Q: A glutamate flanked by isoleucine and cysteine marks a loop on our target, DNA-directed RNA polymerase subunit H from an unclassified Candidatus Micrarchaeota organism.

The target sequence is: MVGKGFKHFLLPRVELEKNPEAILKKLKLDSVKRLPRVKAEDPSLEGIECKPGDMVRVENKNPVTGLKEEYYRVVVE

The starting antibody Fv is: VH: QVQLVQSGAEVKKPGASVKVSCKAFGYTFTSYIIHWVRQAPGQGLEWVGWIKPSSGKARYAQKFQGRVTMTRDTSISTAYMELSRLRSDDTAVYYCARNLDRNADAPFGYWGQGTMVTVSS VL: DIQMTQSPSSVSASVGDRVTIACQASQSIDDYLNWYQQRPGKAPQLLIYKASTLQSGVPSRFSGSGSGTDFTLTINSLQPEDFATYYCQQTYSPDRTFGGGTKLEIK

Predicted complex (target, then binder):
Amino acid sequence: MVGKGFKHFLLPRVELEKNPEAILKKLKLDSVKRLPRVKAEDPSLEGIECKPGDMVRVENKNPVTGLKEEYYRVVVE
Amino acid sequence: QVQLVQSGAEVKKPGASVKVSCKAFGYTFTSYIIHWVRQAPGQGLEWVGWIKPSSGKARYAQKFQGRVTMTRDTSISTAYMELSRLRSDDTAVYYCARNLDRNADAPFGYWGQGTMVTVSS
Amino acid sequence: DIQMTQSPSSVSASVGDRVTIACQASQSIDDYLNWYQQRPGKAPQLLIYKASTLQSGVPSRFSGSGSGTDFTLTINSLQPEDFATYYCQQTYSPDRTFGGGTKLEIK
């Protein structure tokens, strides 16, 4: 198990996406299955109630540019 | 509106176990983590752990590891905290609390009324 | 665990005073710092989250500041109903930890 401080430093901010169908339409995808995957037990999902099939929005701050980048993932087992 | 209603006060002898319940109203029970926090008389707040109601997976503070078990019954939207091998210094008010929102860093936005557990010889 | 140290442990002040309460984390927690108010005999109530965001319904005389390791709660123009104990809490770690509390007594 990684130390608590180590997890915080390395983990992006993650939120459950409330309107996954709108996101699929925006990305021109026909299913959440097309999204990159993240396991339900992934450390970045600690503190979020989620289940397989849920879409999550991942926010990273680019360490070089300082810009926020948003990505979508589908939760799997 | 979100509401957490806890079971009534308990009086226990040292060595016994206690199980406190927390019934959730006004939201989808399986969508939010439930935390447990205790407060000994005249003392501060102490985080005990949390449970994810959807899976039943729990995380416990190191101090309580091995003595606490958190469970839930999704059919009645109720979370439980069981503390075993009770000692007199487990005398406290035990609160359940729900995260304000679904963010990983959410504060505790909603609290139960508390359950007094008294452990005495 | 991330240790949260509050100071002072208690403070006495008069109605109308400005009061500040400090909270220090044992490591950087960015701005993942929350404040709770607990009146005698009641459950805690969320006051401020993310260091400086007031919860809905909290009077504007309350404010929070800080980032990293050092945080403050400020009450401007103290009112009689502010008699309570105040707790900071970090949510940077999945292991949520609280400060020891600061009891505010009104003279």
């Amino acid at each position: 198990m990684v130390g608590k401080g180590f997890k915080h430093f390395l983990l992006p901010r993650v939120e459950l996406e409330k309107n996954p169908e709108a996101i699929l339409k925006k990305l021109k995808l026909d299913s959440v299955k097309r999204l990159p995957r993240v396991k339900a037990e992934d450390p970045s999902l600690e503190g979020i109630e989620c289940k397989p099939g849920d879409m999550v929005r991942v926010e990273n701050k680019n360490p070089v540019t300082g810009l926020k980048e948003e990505y979508y993932r589908v939760v799997v087992e | 509106q979100v509401q957490l209603v806890q079971s009534g006060a308990e009086v226990k002898k040292p060595g016994a176990s206690v199980k406190v319940s927390c019934k959730a109203f006004g939201y989808t029970f399986t969508s939010y983590i439930i935390h447990w926090v205790r407060q000994a008389p005249g003392q501060g707040l102490e985080w005990v752990g949390w449970i994810k109601p959807s899976s039943g997976k729990a995380r416990y503070a190191q101090k309580f590891q091995g003595r606490v078990t958190m469970t839930r019954d999704t059919s009645i939207s109720t979370a439980y905290m069981e503390l075993s091998r009770l000692r007199s210094d487990d005398t406290a008010v035990y609160y359940c609390a729900r995260n304000l929102d679904r963010n990983a860093d959410a504060p505790f936005g909603y609290w139960g009324q508390g359950t007094m557990v008294t452990v005495s010889s | 665990d991330i240790q949260m140290t509050q100071s002072p442990s208690s403070v006495s002040a008069s109605v109308g005073d400005r009061v500040t309460i400090a909270c220090q984390a044992s490591q950087s927690i960015d701005d993942y710092l929350n404040w709770y108010q607990q009146r005698p005999g009641k459950a805690p109530q969320l006051l401020i989250y993310k260091a400086s965001t007031l919860q809905s319904g909290v009077p504007s005389r309350f404010s929070g500041s800080g980032s990293g390791t050092d945080f403050t709660l400020t009450i401007n123009s103290l009112q009689p109903e502010d008699f309570a104990t105040y707790y900071c809490q970090q949510t940077y770690s999945p292991d949520r930890t609280f400060g020891g509390g600061t009891k505010l007594e009104i003279k």

How should I read the comparisons?

A: Every structure and binding outcome here is a computational prediction, with no assay behind it. HC and LC denote the binder's heavy and light chains, numbered sequentially rather than by an antibody scheme. Each variant is built from and compared with the reference, the best design so far.

Q: The starting design has no reliable pose, so its contacts are unknown. In the predictions, does HC Tyr32→Ile in CDR-H1 help or hurt?

A: Neither. Exchanging the aromatic ring for a branched aliphatic side chain leaves the pose unresolved, and the start remains the reference.

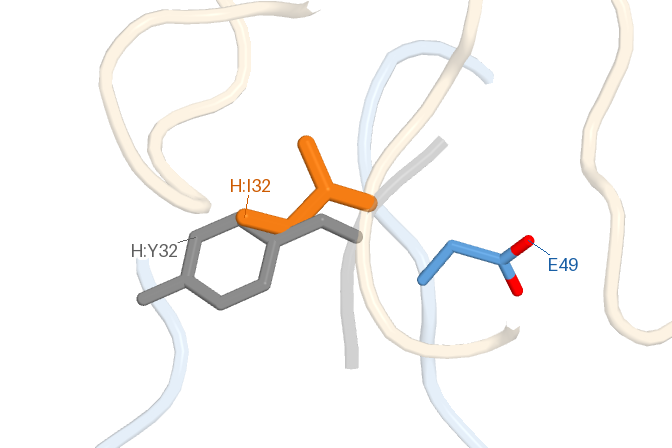
HC Tyr32→Ile with target Glu49, showing the old side chain in gray, the new in orange and the target in blue. Here and below, any dashes link polar atoms that lie close in one sampled model; the text counts only contacts that most of the models share.

Q: Explain whether HC Asn103→Asp + LC Ile29→Val + LC Pro94→Gly, in CDR-H3, CDR-L1 and CDR-L3 respectively, gains or loses predicted affinity.

A: It loses predicted affinity and is dropped. Neither design docks convincingly, so contacts cannot explain why.

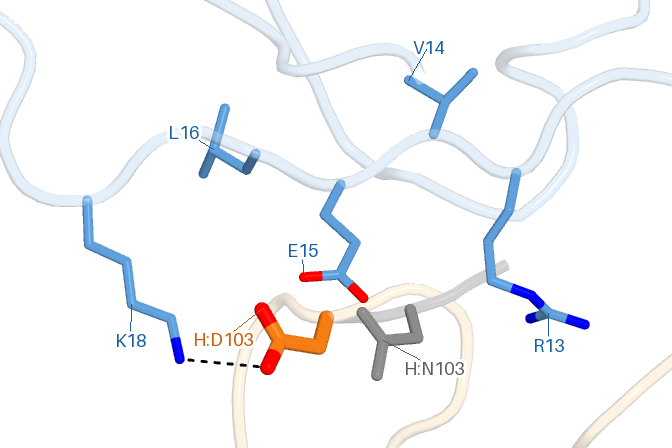
HC Asn103→Asp with target Arg13, Glu15, Leu16 and Lys18.

Q: Gain, loss or no change from HC Ser31→Asp + HC Tyr32→His, in the still unplaced CDR-H1?

A: A predicted gain, making this the reference. A credible pose appears, though both new residues only graze target Glu49. Such light contact hardly explains the improvement, and neither substitution can take the credit alone.

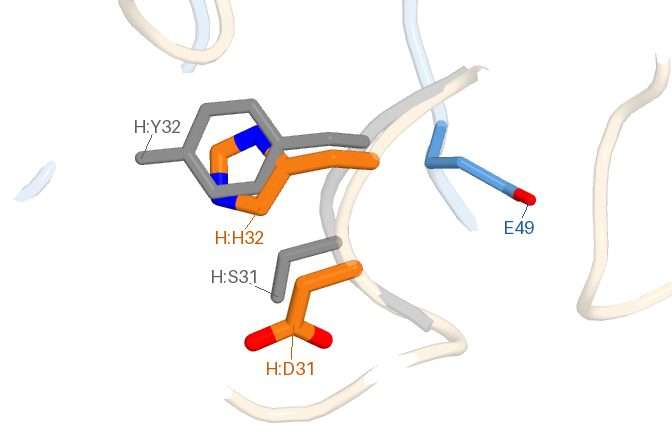
HC Ser31→Asp + HC Tyr32→His with target Glu49.

Q: HC Asn103 rests against target Glu15. In CDR-L3, LC Pro94 lies on target Glu46 and LC Arg96 brushes target Gly47. Would HC Asn103→Glu + LC Pro94→Gly + LC Arg96→Leu be a step backward?

A: No, a predicted step forward, and all three are kept. HC Glu103 fits against target Glu15, Leu16 and Ile48 and hydrogen-bonds to the Leu16 backbone, while the new LC residues make no lasting contact.

The pose shifts. HC Lys52 gains a hydrogen bond to the target Glu46 backbone, and HC Arg102 pairs backbones with target Glu49, though it nears the like-charged target Lys51. HC Ile33 and HC Arg59 lose their packing against target Ile48 and Glu46, respectively. Glutamate's longer reach may help, but so may the LC changes.

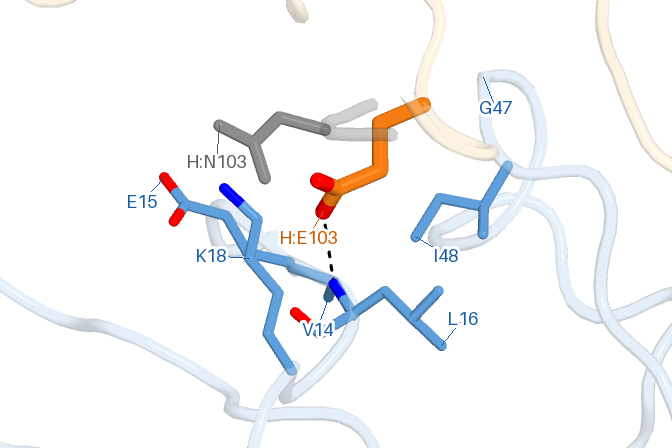
HC Asn103→Glu with target Glu15, Leu16 and Ile48.

Q: Beside HC Glu103 and its hold on target Leu16, HC Ala104 nestles against target Gly47, their backbones hydrogen-bonded. Does HC Glu103→Asp + HC Ala104→Pro help or hurt?

A: It hurts predicted binding badly, and the reference stays. No dependable pose remains. Proline lacks an amide hydrogen and restricts the backbone, so it may break the pairing with target Gly47; aspartate's shorter reach could add to the damage.

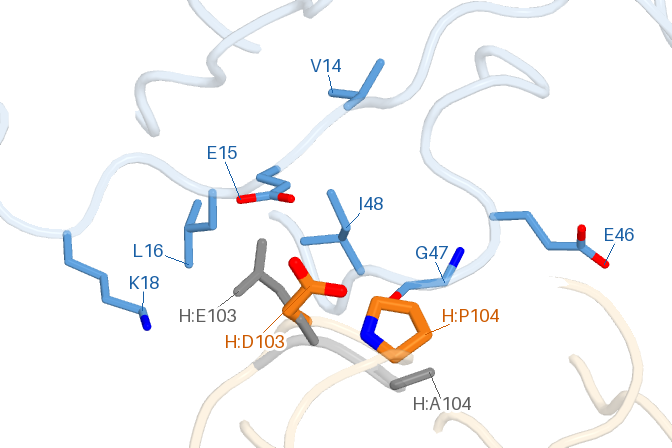
HC Glu103→Asp + HC Ala104→Pro laid onto the earlier pose, with target Glu15, Leu16, Gly47 and Ile48.

Q: HC Pro53 in CDR-H2 only skims target Glu49, while HC Glu103 lies across target Glu15, Leu16 and Ile48. Does HC Pro53→Thr + HC Glu103→Met gain or lose modelled affinity?

A: It gains modelled affinity and becomes the reference. HC Thr53 hydrogen-bonds to target Glu49 through backbone and side chain, as proline cannot. HC Met103 keeps the packing without the hydrogen bond to target Leu16, and HC Arg102 loses a salt bridge to target Asp54. The new donors, less negative charge beside target Glu15, or both could explain the gain.

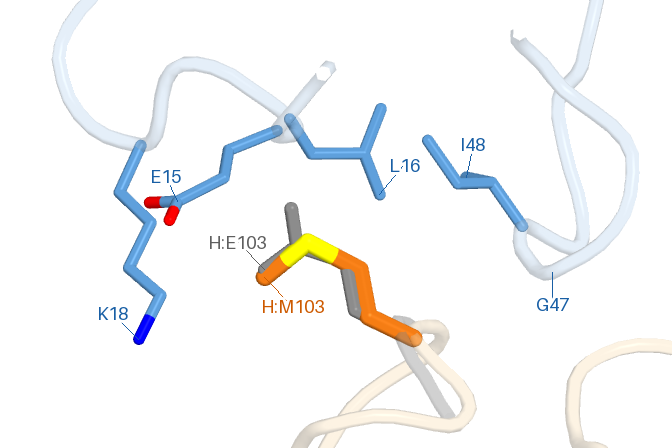
HC Glu103→Met with target Glu15, Leu16 and Ile48.

Q: HC Asp31 now forms a salt bridge with target Lys51, and HC Met103 covers target Glu15, Leu16 and Ile48. Gain, loss or no change from HC Asp31→Ser + HC Met103→Asp?

A: A predicted loss, so neither is kept. HC Ser31 merely grazes target Glu49. HC Asp103 hydrogen-bonds to the target Leu16 backbone but packs only against Ile48. HC Arg102 trades contact with target Lys51 for bonds to target Asp54 and the Glu49 backbone. That apparently cannot offset the missing HC Asp31 bridge and thinner packing.

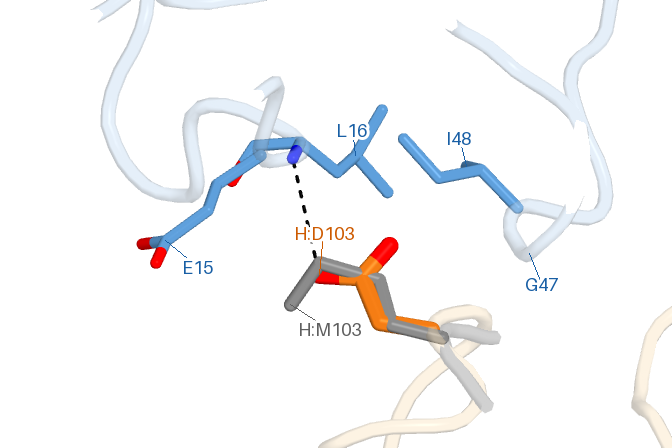
HC Met103→Asp with target Glu15, Leu16, Gly47 and Ile48.

Q: HC Asp101 in CDR-H3 makes a salt bridge to target Lys18, as LC Asp30 in CDR-L1 does to target Lys68. Would HC Asp101→Pro + LC Asp30→Gly be a step backward?

A: Yes, predicted binding worsens sharply, and the variant is dropped. It has no trustworthy pose. The charge pairs are removed and proline may distort CDR-H3, but this comparison cannot separate those effects.

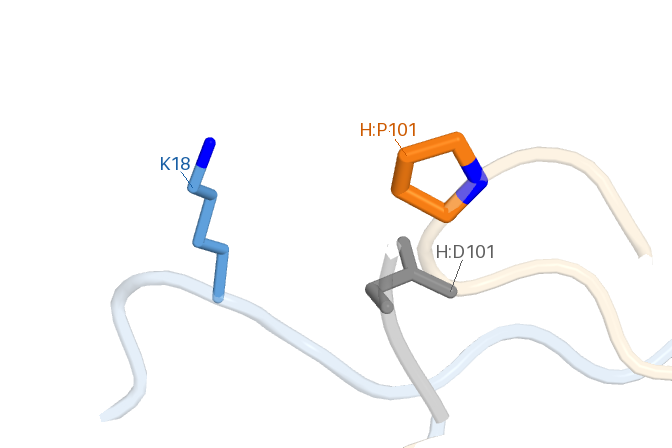
HC Asp101→Pro with target Lys18.

Q: LC Asp30 pairs with target Lys68, whereas LC Gly94 has no regular partner. Does LC Asp30→Asn + LC Gly94→Arg help or hurt?

A: Neither, by prediction, so the reference holds. LC Asn30 loses the bridge, while LC Arg94 forms one with target Glu46 and hydrogen-bonds to the target Pro43 backbone. HC Arg102 also regains target Asp54. Gains and losses may cancel, or these LC contacts may matter little.

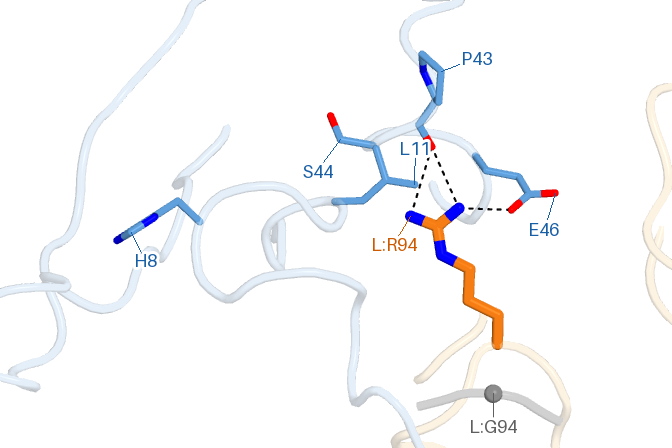
LC Gly94→Arg with target Pro43, Ser44 and Glu46.

Q: In CDR-L3, LC Tyr92 leans on target Arg13 and hydrogen-bonds to it through its own backbone; LC Ser93 brushes target His8 and Arg13. Explain whether LC Tyr92→Gln + LC Ser93→Met gains or loses predicted affinity.

A: Neither; predicted affinity is about conserved, and the reference is unchanged. LC Gln92 keeps the backbone bond and replaces packing with a side-chain hydrogen bond to target Arg13, which LC Tyr32 also bonds. LC Met93 meets target Lys7. It looks like an even trade.

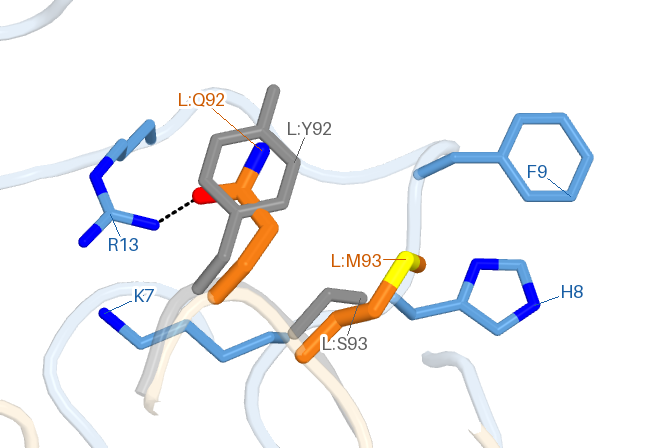
LC Tyr92→Gln + LC Ser93→Met with target Lys7, His8, Phe9 and Arg13.

Q: HC Asp105 in CDR-H3 forms a salt bridge with target Arg13 and sits near target Glu15. Gain, loss or no change from HC Asp105→Ser?

A: A computed gain, giving a new reference. Serine itself has no persistent target contact. However, LC Tyr32 settles against target Glu15, and HC Arg102 leaves target Lys51 while bonding to target Asp54 and the Glu49 backbone. Relieving repulsion from target Glu15, together with these adjustments, probably outweighs the lost bridge.

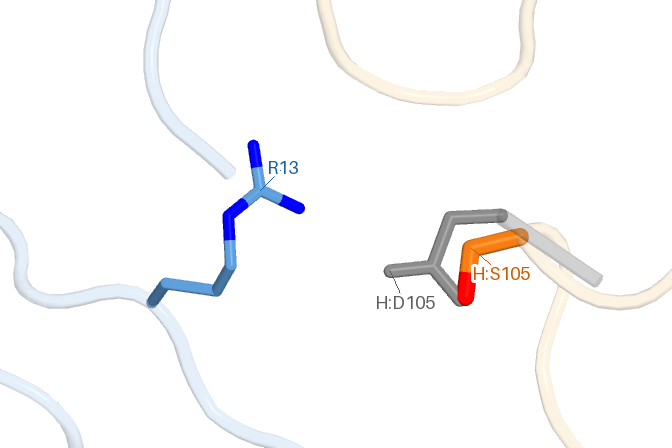
HC Asp105→Ser with target Arg13.

Q: With HC Met103 spanning target Glu15, Leu16 and Ile48, and LC Tyr92 against target Arg13, would HC Met103→Val + LC Tyr92→Gln be a step backward?

A: Yes, modelled binding is far worse, and both are discarded. HC Val103 retains target Leu16 and Ile48, but neither it nor LC Tyr32 packs against target Glu15. LC Gln92 keeps only its backbone bond. New contacts elsewhere, including an LC Asp30 bridge to target Lys61, do not compensate. Since LC Gln92 is tolerated in another pairing, the short, branched valine is the likelier cause, though it is not isolated.

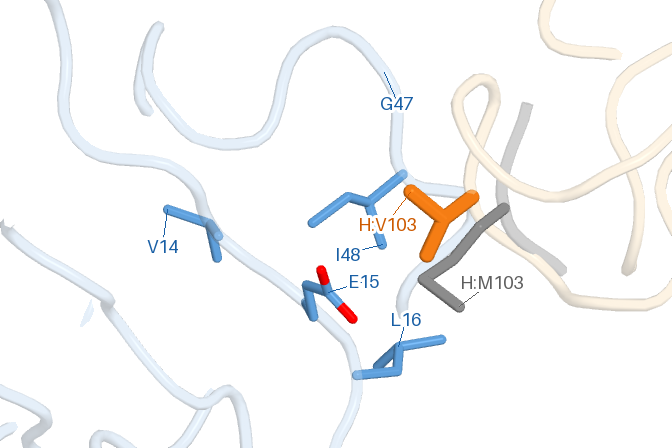
HC Met103→Val with target Glu15, Leu16 and Ile48.

Q: HC Arg102 in CDR-H3 lies against target Leu16, hydrogen-bonds to the target Glu49 backbone and bridges to target Asp54. Does HC Arg102→Asn help or hurt?

A: It hurts greatly in the predictions, so arginine stays. Asparagine keeps the hydrogen bonds and rests against target Glu49, but loses Leu16 and Asp54. HC Lys52 also switches from the backbone of target Glu46 to that of Leu45. Arginine's length and positive charge seem to supply what hydrogen bonding alone cannot.

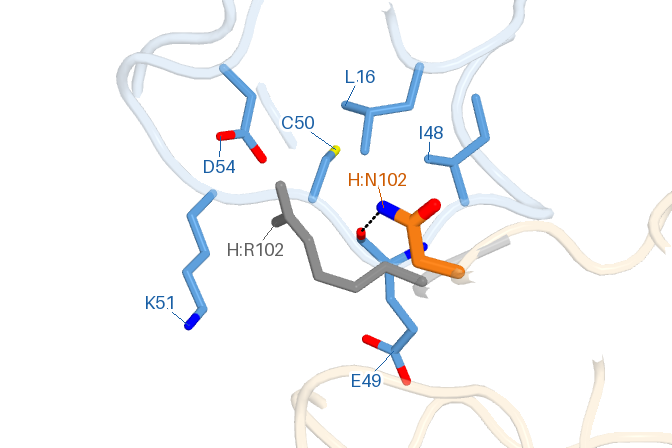
HC Arg102→Asn with target Leu16, Glu49, Lys51 and Asp54.

Q: HC Thr30 in CDR-H1 grazes target Glu49, and HC Trp50 in CDR-H2 covers target Glu46 and Gly47. LC Tyr32 in CDR-L1 lies against target Arg13 and Glu15, hydrogen-bonding to the latter. Does HC Thr30→Arg + HC Trp50→Gln + LC Tyr32→Ser gain or lose expected affinity?

A: It loses expected affinity, and the reference stands. HC Arg30, HC Gln50 and LC Ser32 scarcely reach target Glu49, Glu46 and Arg13, respectively, and HC Lys52 again switches to target Leu45. Lost aromatic packing is a plausible cause, although each ring's share is unknown.

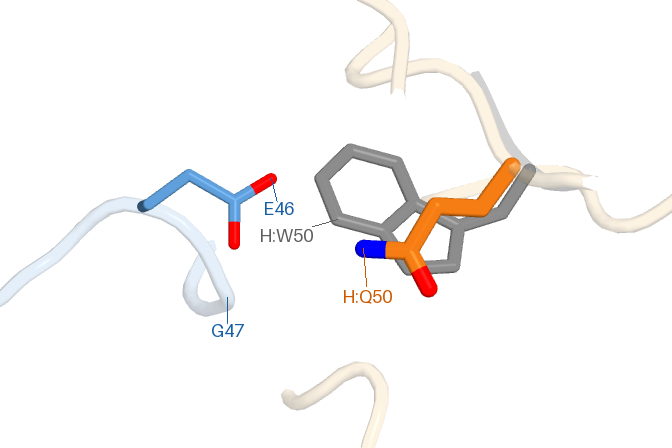
HC Trp50→Gln with target Glu46 and Gly47.

Q: HC Asp31 still pairs with target Lys51, and HC Met103 still spans target Glu15, Leu16 and Ile48. Gain, loss or no change from HC Asp31→Thr + HC Met103→Asp?

A: A predicted loss, and neither carries forward. HC Thr31 just brushes target Glu49, and HC Asp103 retains only target Ile48. The missing salt bridge and a short acidic side chain on a partly hydrophobic patch may both contribute.

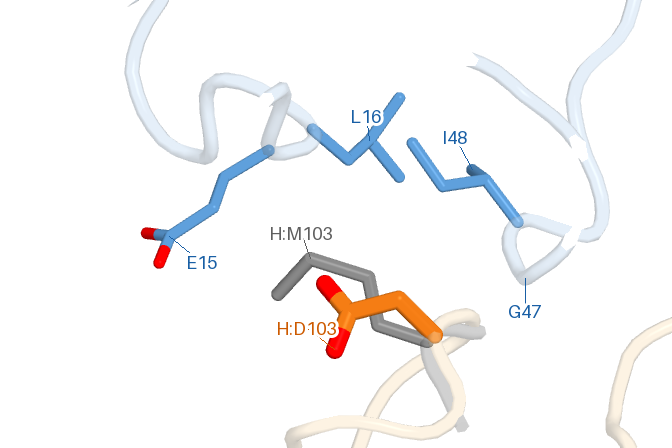
HC Met103→Asp with target Glu15, Leu16, Gly47 and Ile48.

Q: Which design comes out best overall?

A: The one carrying HC Ser31→Asp + HC Tyr32→His + HC Pro53→Thr + HC Asn103→Met + HC Asp105→Ser + LC Pro94→Gly + LC Arg96→Leu. Its predicted binding is far better than the start's, and its interface is confidently modelled.

Its sequence is: VH: QVQLVQSGAEVKKPGASVKVSCKAFGYTFTDHIIHWVRQAPGQGLEWVGWIKTSSGKARYAQKFQGRVTMTRDTSISTAYMELSRLRSDDTAVYYCARNLDRMASAPFGYWGQGTMVTVSS VL: DIQMTQSPSSVSASVGDRVTIACQASQSIDDYLNWYQQRPGKAPQLLIYKASTLQSGVPSRFSGSGSGTDFTLTINSLQPEDFATYYCQQTYSGDLTFGGGTKLEIK

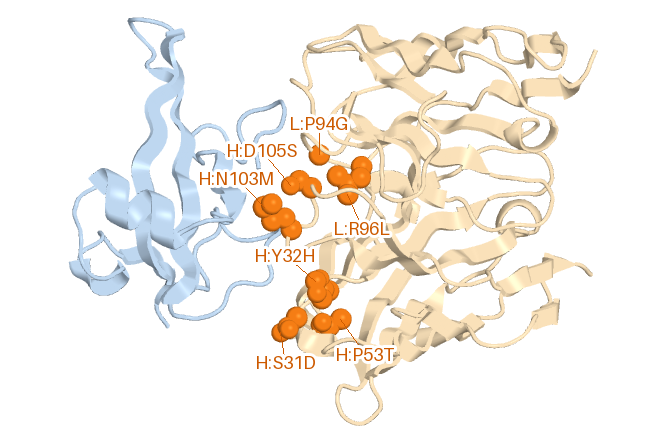
The whole final complex, with the target pale blue, the binder pale orange and side chains that differ from the start as orange spheres.

Q: What does this target want from a binder?

A: The predictions favor a close grip on the target loop from Glu46 to Glu49. HC Thr53 and HC Ser54 donate hydrogen bonds to target Glu49, HC Lys52 and HC Ala104 bond to the loop's backbone, and HC Ile33 and HC Trp50 cover target Gly47.

They also favor a long, positive side chain at HC 102 to reach target Leu16 and Asp54, and apparently a long, flexible one such as methionine at HC 103. Around the edges, HC Asp31, HC Asp101 and HC Arg59 complement target Lys51, Lys18 and Glu46, while LC Tyr32 and LC Tyr92 meet target Arg13.

The clearest things to avoid are aspartate at HC 105, near target Glu15, and a short, neutral replacement for HC Arg102. Combined substitutions also argue, less directly, against aspartate or valine at HC 103, proline at HC 101 or 104, and stripping the rings from HC Trp50 and LC Tyr32.